# Fitting a nanobody to the helix-and-loop surface of inositol-1-monophosphatase

This site on a Bacillales inositol-1-monophosphatase mixes hydrophobic side chains with acids, bases and hydroxyls across helices and a loop. A binder has to cover the nonpolar patches without stranding the polar groups between them. All structures and binding effects here are model predictions, not experimental findings.

Target: MRNPEIKEWGMLAKQCALGAGKLIEEMLAHPLEVMYKSSASDLVTSVDRAVEQLVIDKIMKAYPDHGILGEEGLIACKPDEFDTVWMVDPIDGTTNFVHQQQNYCISIAVYHKGVCEVGVVYDPTREEMFYAERGGGAFLNDEPLQVKRNKEMKEALLSTSLFWNRRAMKSGLSEKMQHLAHRSRGIRVYGVAALELAYVAAGRLDAYISLNLNPWDYGAGRLLVEEAGCMISALDGTDLPFAERSSILAANPNLYNFLLEFLMERPL

Starting nanobody: EVQLQASGGGLVQAGGSLRLSCAASRSLDDFVIYGWYRQAPGKQRELVASILFFGLTGYPDSVKGRFAISRDNAENTVYLQMNSLKPEDTAVYYCNTIDFNIQKFWGQGTQVTVSS

A model of the two together, with the target as the first chain:
């Protein structure tokens, strides 16, 4: 074992994700029809903030000198001022949460000195805990994830939402997504970046392509992808930044080089 | 440990009003959900009002428009304003809260009796 604190951070991250899932279920057990009638936006905001507060409280109790960068921003964080930073997306997939009450997740990553050491993506509806430690592998509910090394493009299942993205339309990426759809087994769009990355790590998807994600959207998923033996980078092949927005290309290792080269070609 | 003290029950004629109070022993900001429940003899306890952490309120159809839940952070108190009371509102009323660790706390009941 490398650093015993990484194991402790991982245990706390899992506890936070499980606690978040239970809190969401408890909040949804109240009269949803009345709450929806009042405002679906108010409901999402209330649950997001409650989950982020729960996670902040648990982390700060154990590690008062860590930074927390969350989507709701309930605590101020300048990530460069901390050795250890937790990146928290309390509910990734808020549209799905409102409309379906499923197909959303909690995403928690722990960075130490700019390196992602722990990643958790938890789907509370399916009770699926995706977990990784750097150098320790990737897991779904404690079962190791193994990449399949015989995947070909014509058999690939891809995920992207770039068909309607305004930047993708202007740059020609939307048309490239149409060509990839034709050359592959198909496209799936889940609308949940952290879960789509976890699905690449699990082999449920063979690639995920996105233009502009926040660090709390990709932090945990990037580690899952890496530790499962898959490849991840920005769309230009550069390493993902610390605590900044980035594009994402995550793919099965048999597909990554082709996808990277195809995406970097001049517009069709 | 969390203490909840419910009060304000009593006897009232149909069409009347009552305001129930639930005083908490800690800041209301320590909790994610406050609820008022009621239980009539021989019936199951039912939720009649809830208020979430950021002020979003919820009511079942049976009391919507007649009951209003509110909170006063300065007094650490949650209120249930009950208007246009009906005999079928007769029950023991309980307040409850849930913290961010999903621990649930209940107050003692207060009797509300609505006469014809």
């Amino acid at each position: 074992m490398r650093n015993p604190e990484i194991k402790e951070w991982g245990m706390l991250a899992k506890q936070c994700a499980l606690g978040a899932g239970k809190l969401i279920e408890e909040m949804l057990a109240h009269p949803l029809e009345v709450m929806y009638k009042s405002s679906a936006s108010d409901l999402v905001t209330s649950v997001d903030r409650a989950v982020e507060q729960l996670v902040i409280d648990k982390i700060m109790k154990a590690y008062p000198d860590h930074g927390i960068l969350g989507e709701e921003g309930l605590i101020a964080c300048k990530p460069d001022e901390f050795d250890t930073v937790w990146m928290v997306d309390p509910i990734d997939g808020t549209t799905n949460f409102v409309h379906q009450q499923q197909n959303y997740c909690i995403s928690i990553a722990v960075y130490h000195k700019g390196v992602c050491e722990v990643g958790v993506v938890y789907d509370p509806t399916r009770e699926e805990m995706f977990y990784a430690e750097r150098g320790g592998g990737a897991f779904l509910n404690d079962e190791p994830l193994q990449v399949k090394r015989n995947k070909e493009m014509k058999e690939a299942l891809l995920s992207t939402s770039l068909f309607w993205n305004r930047r993708a339309m202007k740059s020609g990426l939307s048309e490239k997504m149409q060509h990839l759809a034709h050359r592959s087994r198909g496209i799936r769009v889940y609308g949940v970046a952290a879960l789509e990355l976890a699905y690449v790590a699990a082999g449920r998807l063979d690639a995920y392509i996105s233009l502009n994600l926040n660090p709390w959207d990709y932090g945990a998923g990037r580690l899952l992808v890496e530790e499962a033996g898959c490849m991840i980078s920005a769309l230009d092949g550069t390493d993902l930044p610390f605590a900044e927005r980035s594009s994402i290309l995550a793919a099965n290792p048999n597909l990554y080089n082709f996808l990277l080269e195809f995406l970097m070609e001049r517009p069709l | 440990e969390v203490q909840l003290q419910a009060s304000g029950g009593g006897l009232v004629q149909a069409g009347g009003s009552l305001r129930l109070s639930c005083a908490a022993s800690r800041s209301l900001d320590d909790f994610v959900i406050y609820g008022w429940y009621r239980q009539a003899p021989g019936k199951q306890r039912e939720l009649v009002a809830s208020i979430l952490f950021f002020g979003l309120t919820g009511y079942p159809d049976s009391v919507k428009g007649r009951f209003a839940i509110s909170r006063d952070n300065a007094e650490n108190t949650v209120y249930l304003q009950m208007n246009s009371l009906k005999p079928e509102d007769t029950a023991v009323y309980y307040c409850n809260t849930i913290d961010f660790n999903i621990q649930k706390f209940w107050g003692q009941g207060t009797q509300v009796t609505v006469s014809s």

Numbering is sequential along each chain, with no antibody scheme. Substitutions always belong to the nanobody, and the incumbent is the best design so far.

Initially, CDR1 lies against target L23, M27 and H30, while CDR2 extends from target H30 to D42, S46 and R49. CDR3 reaches target K22, E26, A50, Q53, L54 and K58.

## CDR2 and its neighbors

If F54D/T57I goes ahead, the starting design is predicted to be far outperformed. In CDR2, a phenyl ring against target S46 and R49 gives way to an aspartate that hydrogen-bonds to S46. Position 57 only grazes the target before and after. A short acid plausibly suits this polar spot, though neither substitution is isolated. Both carry forward.

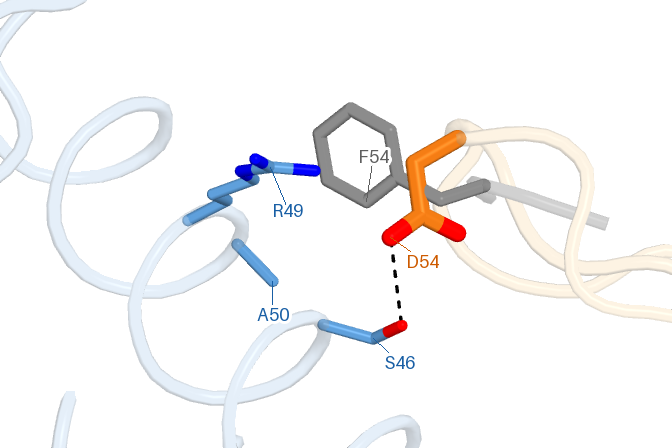
F54D beside target S46, R49 and A50, with the old side chain gray, the new one orange and target residues blue. Each close-up shows one of several predicted models, with close polar atoms joined by dashes; some don't hold up in repeat predictions, and the text doesn't count them.

The L52S/L56I variant is predicted to bind far less strongly than the incumbent. Position 52 trades contact with target M35 for a hydrogen bond to S46, and position 56 keeps target D42 but loses L43. The pose shifts, breaking the nanobody's hydrogen bond to target H30 and salt bridge to K37. Lost hydrophobic coverage may be responsible.

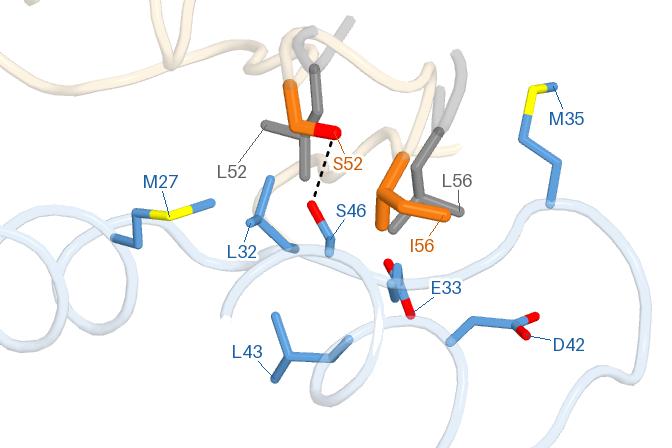
L52S and L56I near target M35, D42, L43 and S46.

For I33T/F53E/D54E/L56Y, the predicted effect is strongly unfavorable. The original residues contact target H30, R49/A50, S46 and D42/L43, respectively. The variant cannot be placed reliably, so its contacts offer no explanation.

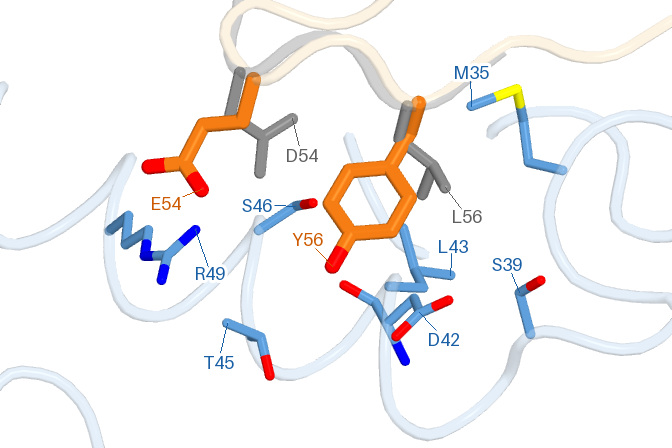
L56Y and D54E, laid onto the earlier design's pose, near target D42, L43, S46 and R49.

## CDR3 at target K22, L23 and E26

Should I102V be made, recognition of the target is expected to improve. Valine, one carbon smaller, touches the same target residues: K22, L23 and E26. It may fit more comfortably, but the contacts do not explain the gain. This variant becomes the incumbent.

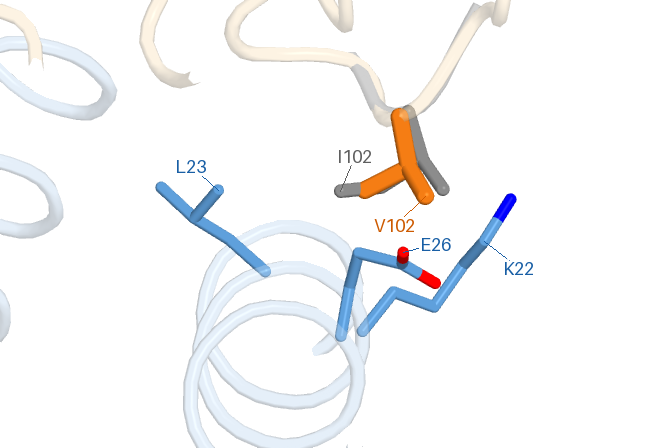
I102V against target K22, L23 and E26.

## Ring positions in CDR2 and CDR3

With F53W, the incumbent remains the better predicted binder. Tryptophan keeps phenylalanine's contacts with target R49 and A50 and adds hydrogen bonds to S46, including its backbone. However, nanobody F100 loses target Q53, suggesting that the larger ring disturbs neighboring packing.

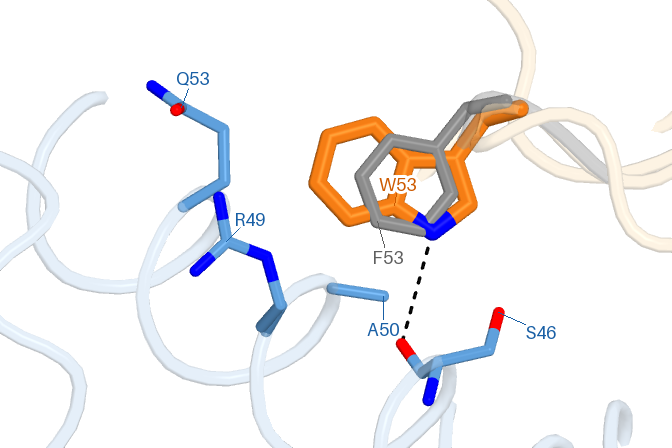
F53W among target S46, R49, A50 and Q53.

L52F binds about as strongly as the incumbent in the model. Leucine touches target M35, while phenylalanine also reaches M27, H30, L43 and S46. The ring fits, but wider contact brings no clear benefit, and the incumbent stays.

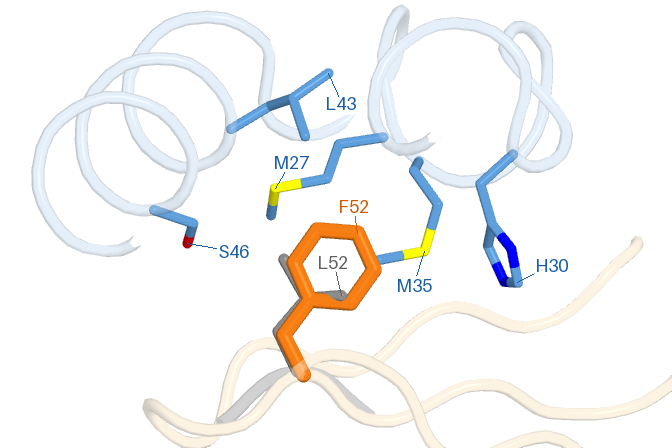
L52F among target M27, H30, M35, L43 and S46.

The computed verdict on F100Y is neutral. Either ring in CDR3 rests against target A50, Q53 and L54, and the added hydroxyl shows no new hydrogen bond. The incumbent is unchanged.

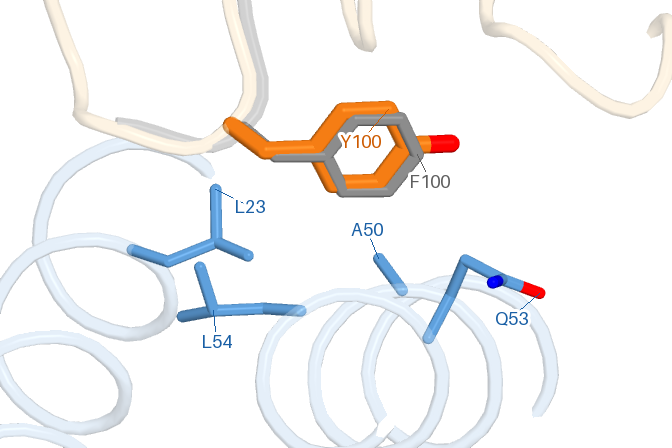
F100Y beside target A50, Q53 and L54.

## The target loop and E26

Making G58F/I98L is predicted to weaken recognition. CDR2's glycine only brushes target V34, whereas phenylalanine reaches P31, M35 and L43. CDR3 position 98 stays against target E26, but nanobody N101 loses its hydrogen bond to target K58. The added bulk may reseat the binder, though the two effects cannot be separated.

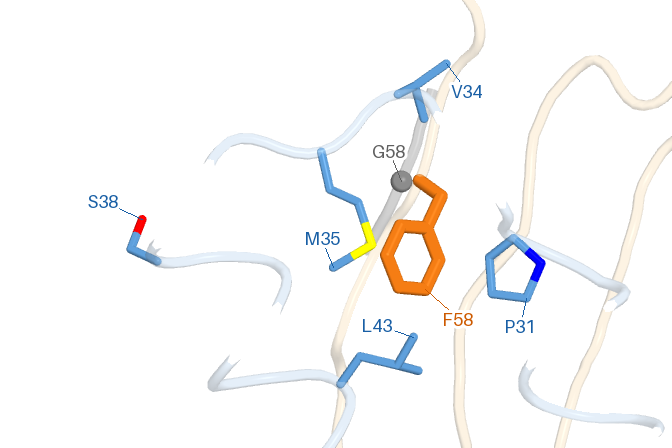
G58F near target P31, V34, M35 and L43.

If K104Y is introduced, the incumbent is expected to bind better. CDR3's salt bridge to target E26 becomes a hydrogen bond and a ring contact. This suggests that the carboxylate prefers a positive partner.

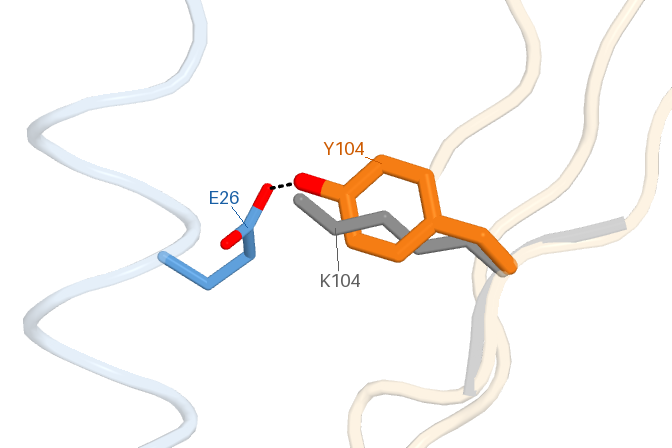
K104Y beside target E26.

S50I/L56Y/I57K/K104R binds far more weakly than the incumbent in the prediction. Position 50 moves from a glancing contact with target H30 to M35. Tyrosine 56 hydrogen-bonds to the target M35 backbone but loses L43, and position 57 gives up its faint touch on target S38. Nanobody I33 also loses target H30. Arginine preserves the E26 salt bridge, so suspicion falls on CDR2 without singling out a substitution.

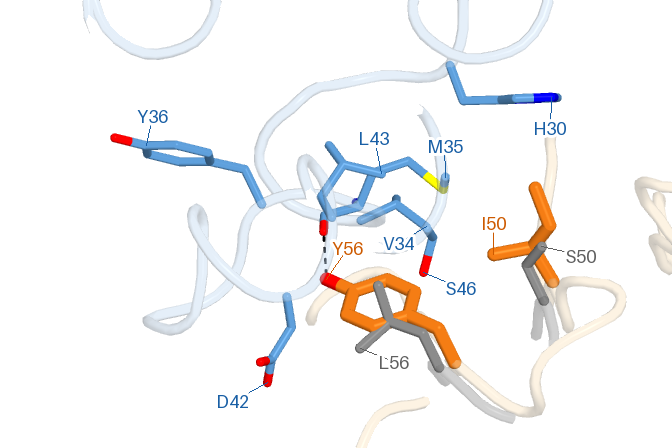
L56Y and S50I near target H30, M35, D42 and L43.

## CDR2 at target S46 and R49

D54E/I57Y is assessed as unfavorable for predicted binding. Glutamate keeps the hydrogen bond to target S46 and adds a salt bridge to R49. Position 57, formerly skimming target S38, now touches M35 and forms a backbone hydrogen bond with E33. Nanobody I33 also gains target E26. These apparent gains leave the decline unexplained.

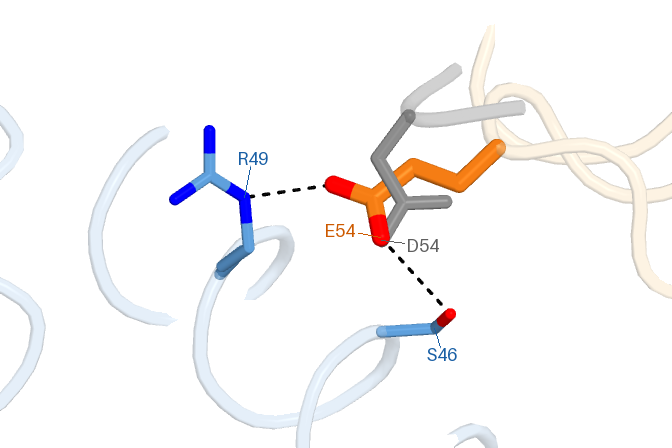
D54E beside target S46 and R49.

Should F53I/D54L be made, modelled recognition deteriorates sharply. Position 53 loses its hold on target S46, R49 and A50. Leucine 54 lies against target T45, S46 and R49 but cannot supply aspartate's side-chain hydrogen bond. Either loss could matter, and a new contact between nanobody L52 and target M27 does not compensate.

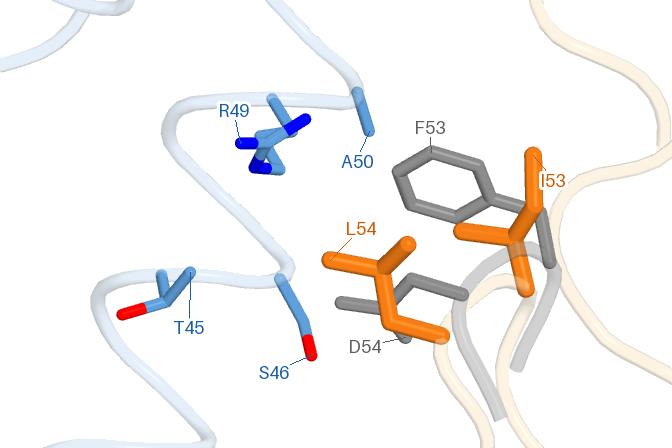
F53I and D54L near target T45, S46, R49 and A50.

## Packing across the CDRs

Against L52I/F100L, the incumbent is the stronger predicted binder. Isoleucine 52 retains target M35 and adds M27, while leucine 100 retains target A50 and L54 but loses Q53. The missing ring is a plausible, unisolated cause.

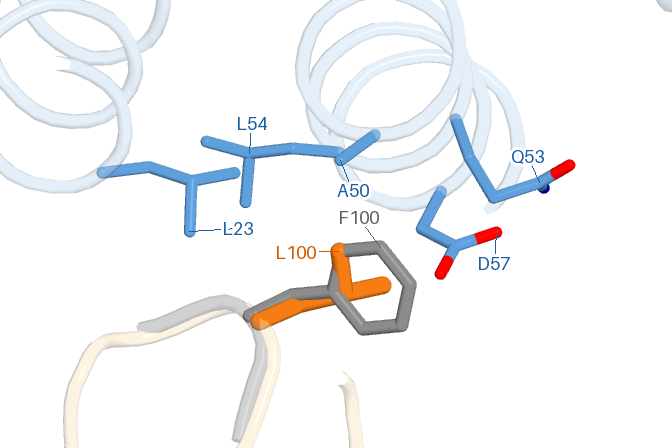
F100L near target A50, Q53 and L54.

The I33N/I98N variant is computed to bind much less strongly. CDR1 position 33 no longer holds target M27 and H30, and CDR3 position 98 scarcely reaches target E26. Polar amides probably replace this hydrophobic packing poorly.

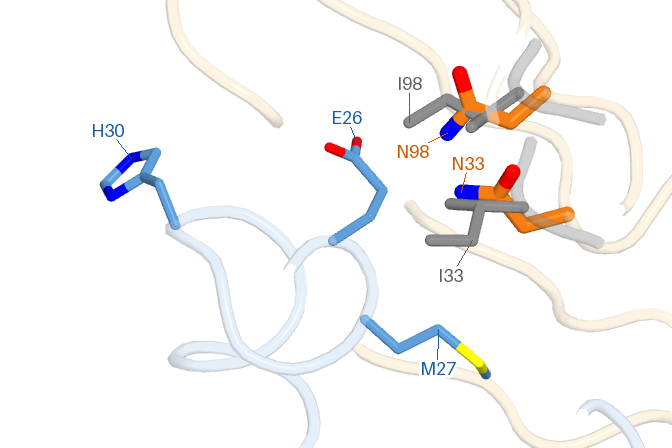
I33N and I98N near target E26, M27 and H30.

For Y34M/L52F/I98L/F100Y, the prediction is favorable. CDR1 position 34 has no persistent target contact in either form. Position 52 moves from target M35 to M27, H30 and L32, and nanobody L56 also gains L32. Position 98 stays on target E26, although nanobody V102 leaves it. Tyrosine 100 keeps target A50 and Q53 but loses L54. L52F and F100Y were each neutral alone, so the gain may reflect the other substitutions or the combination. All four carry forward.

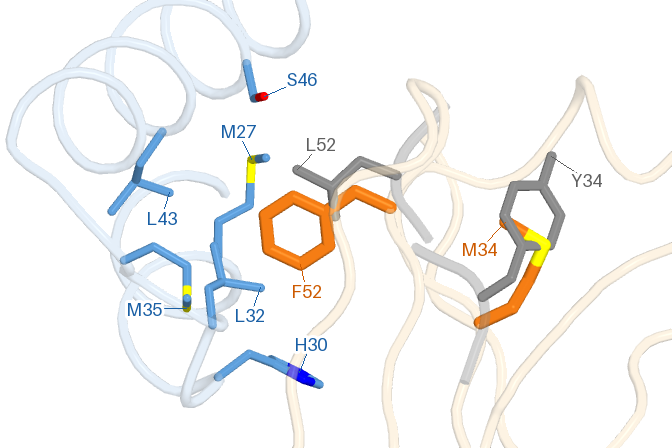
L52F and Y34M, with target M27, H30, L32 and M35.

With F52S, recognition is expected to deteriorate. The ring spanning target M27, H30 and L32 becomes a serine that just brushes S46. This isolated change supports a need for hydrophobic bulk here.

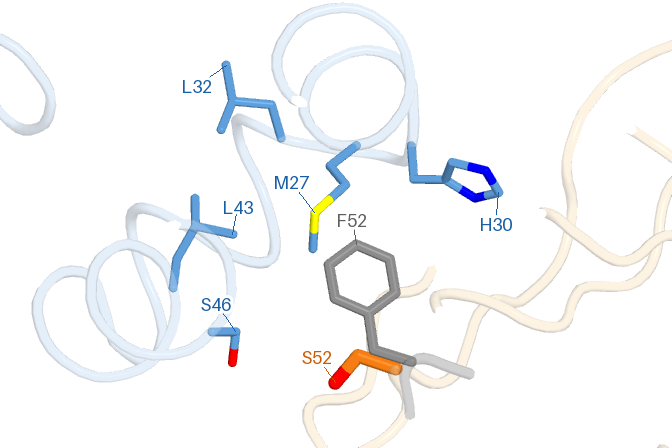
F52S near target M27, H30, L32 and S46.

If I33M/L98F goes ahead, the incumbent is predicted to stay the better binder. Methionine 33 keeps target H30 but loses M27, which phenylalanine 98 picks up alongside E26. Despite added contacts with target M35, L54 and E26 elsewhere, nanobody S50 loses its hydrogen bond to target H30, and F52 loses L32. Disruption around that loop may outweigh the additions.

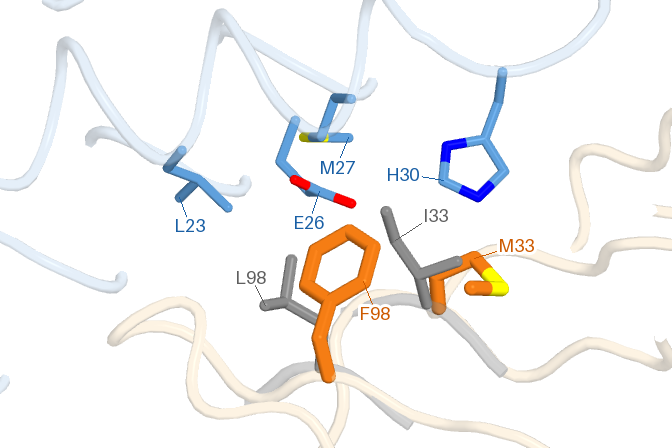
I33M and L98F near target L23, E26, M27 and H30.

## What the site asks of a binder

The best design carries Y34M/L52F/F54D/T57I/I98L/F100Y/I102V. It has a confidently modelled interface and is predicted to bind far better than the start.

Final nanobody: EVQLQASGGGLVQAGGSLRLSCAASRSLDDFVIMGWYRQAPGKQRELVASIFFDGLIGYPDSVKGRFAISRDNAENTVYLQMNSLKPEDTAVYYCNTLDYNVQKFWGQGTQVTVSS

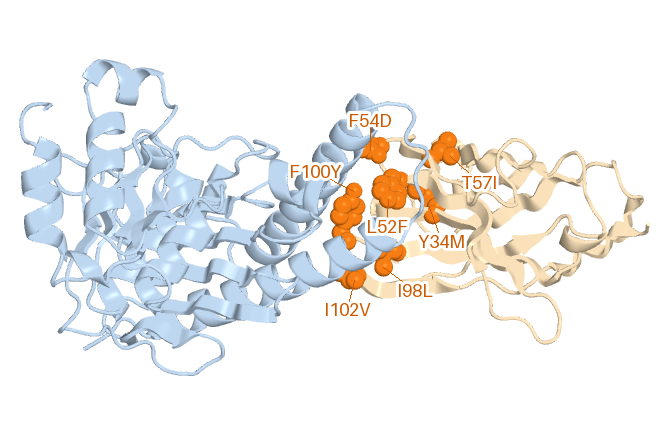
The final complex, with the target pale blue, the binder pale orange and side chains that differ from the start as orange spheres.

The predictions favor hydrophobic coverage around target E26, M27, H30 and L32: isoleucine at nanobody position 33, leucine or phenylalanine at 52, and leucine or isoleucine at 98. They also favor phenylalanine at 53 against target R49 and A50, phenylalanine or tyrosine at 100 against Q53, and compact valine at 102 against K22 and L23. Nanobody L56, beside target D42 and L43, appears worth keeping, though it is never changed alone.

The favored polar pairings are nanobody D54 with target S46 and nanobody K104 with target E26. The best design also retains hydrogen bonds from nanobody S50 and N101 to target H30 and K58, respectively.

The predictions discourage serine at 52, tryptophan at 53 and tyrosine at 104. On the weaker evidence of combined substitutions, they also discourage polar residues at 33 and 98, and glutamate or leucine at 54. Extra contacts alone are a poor guide, since several variants gain them while losing predicted affinity.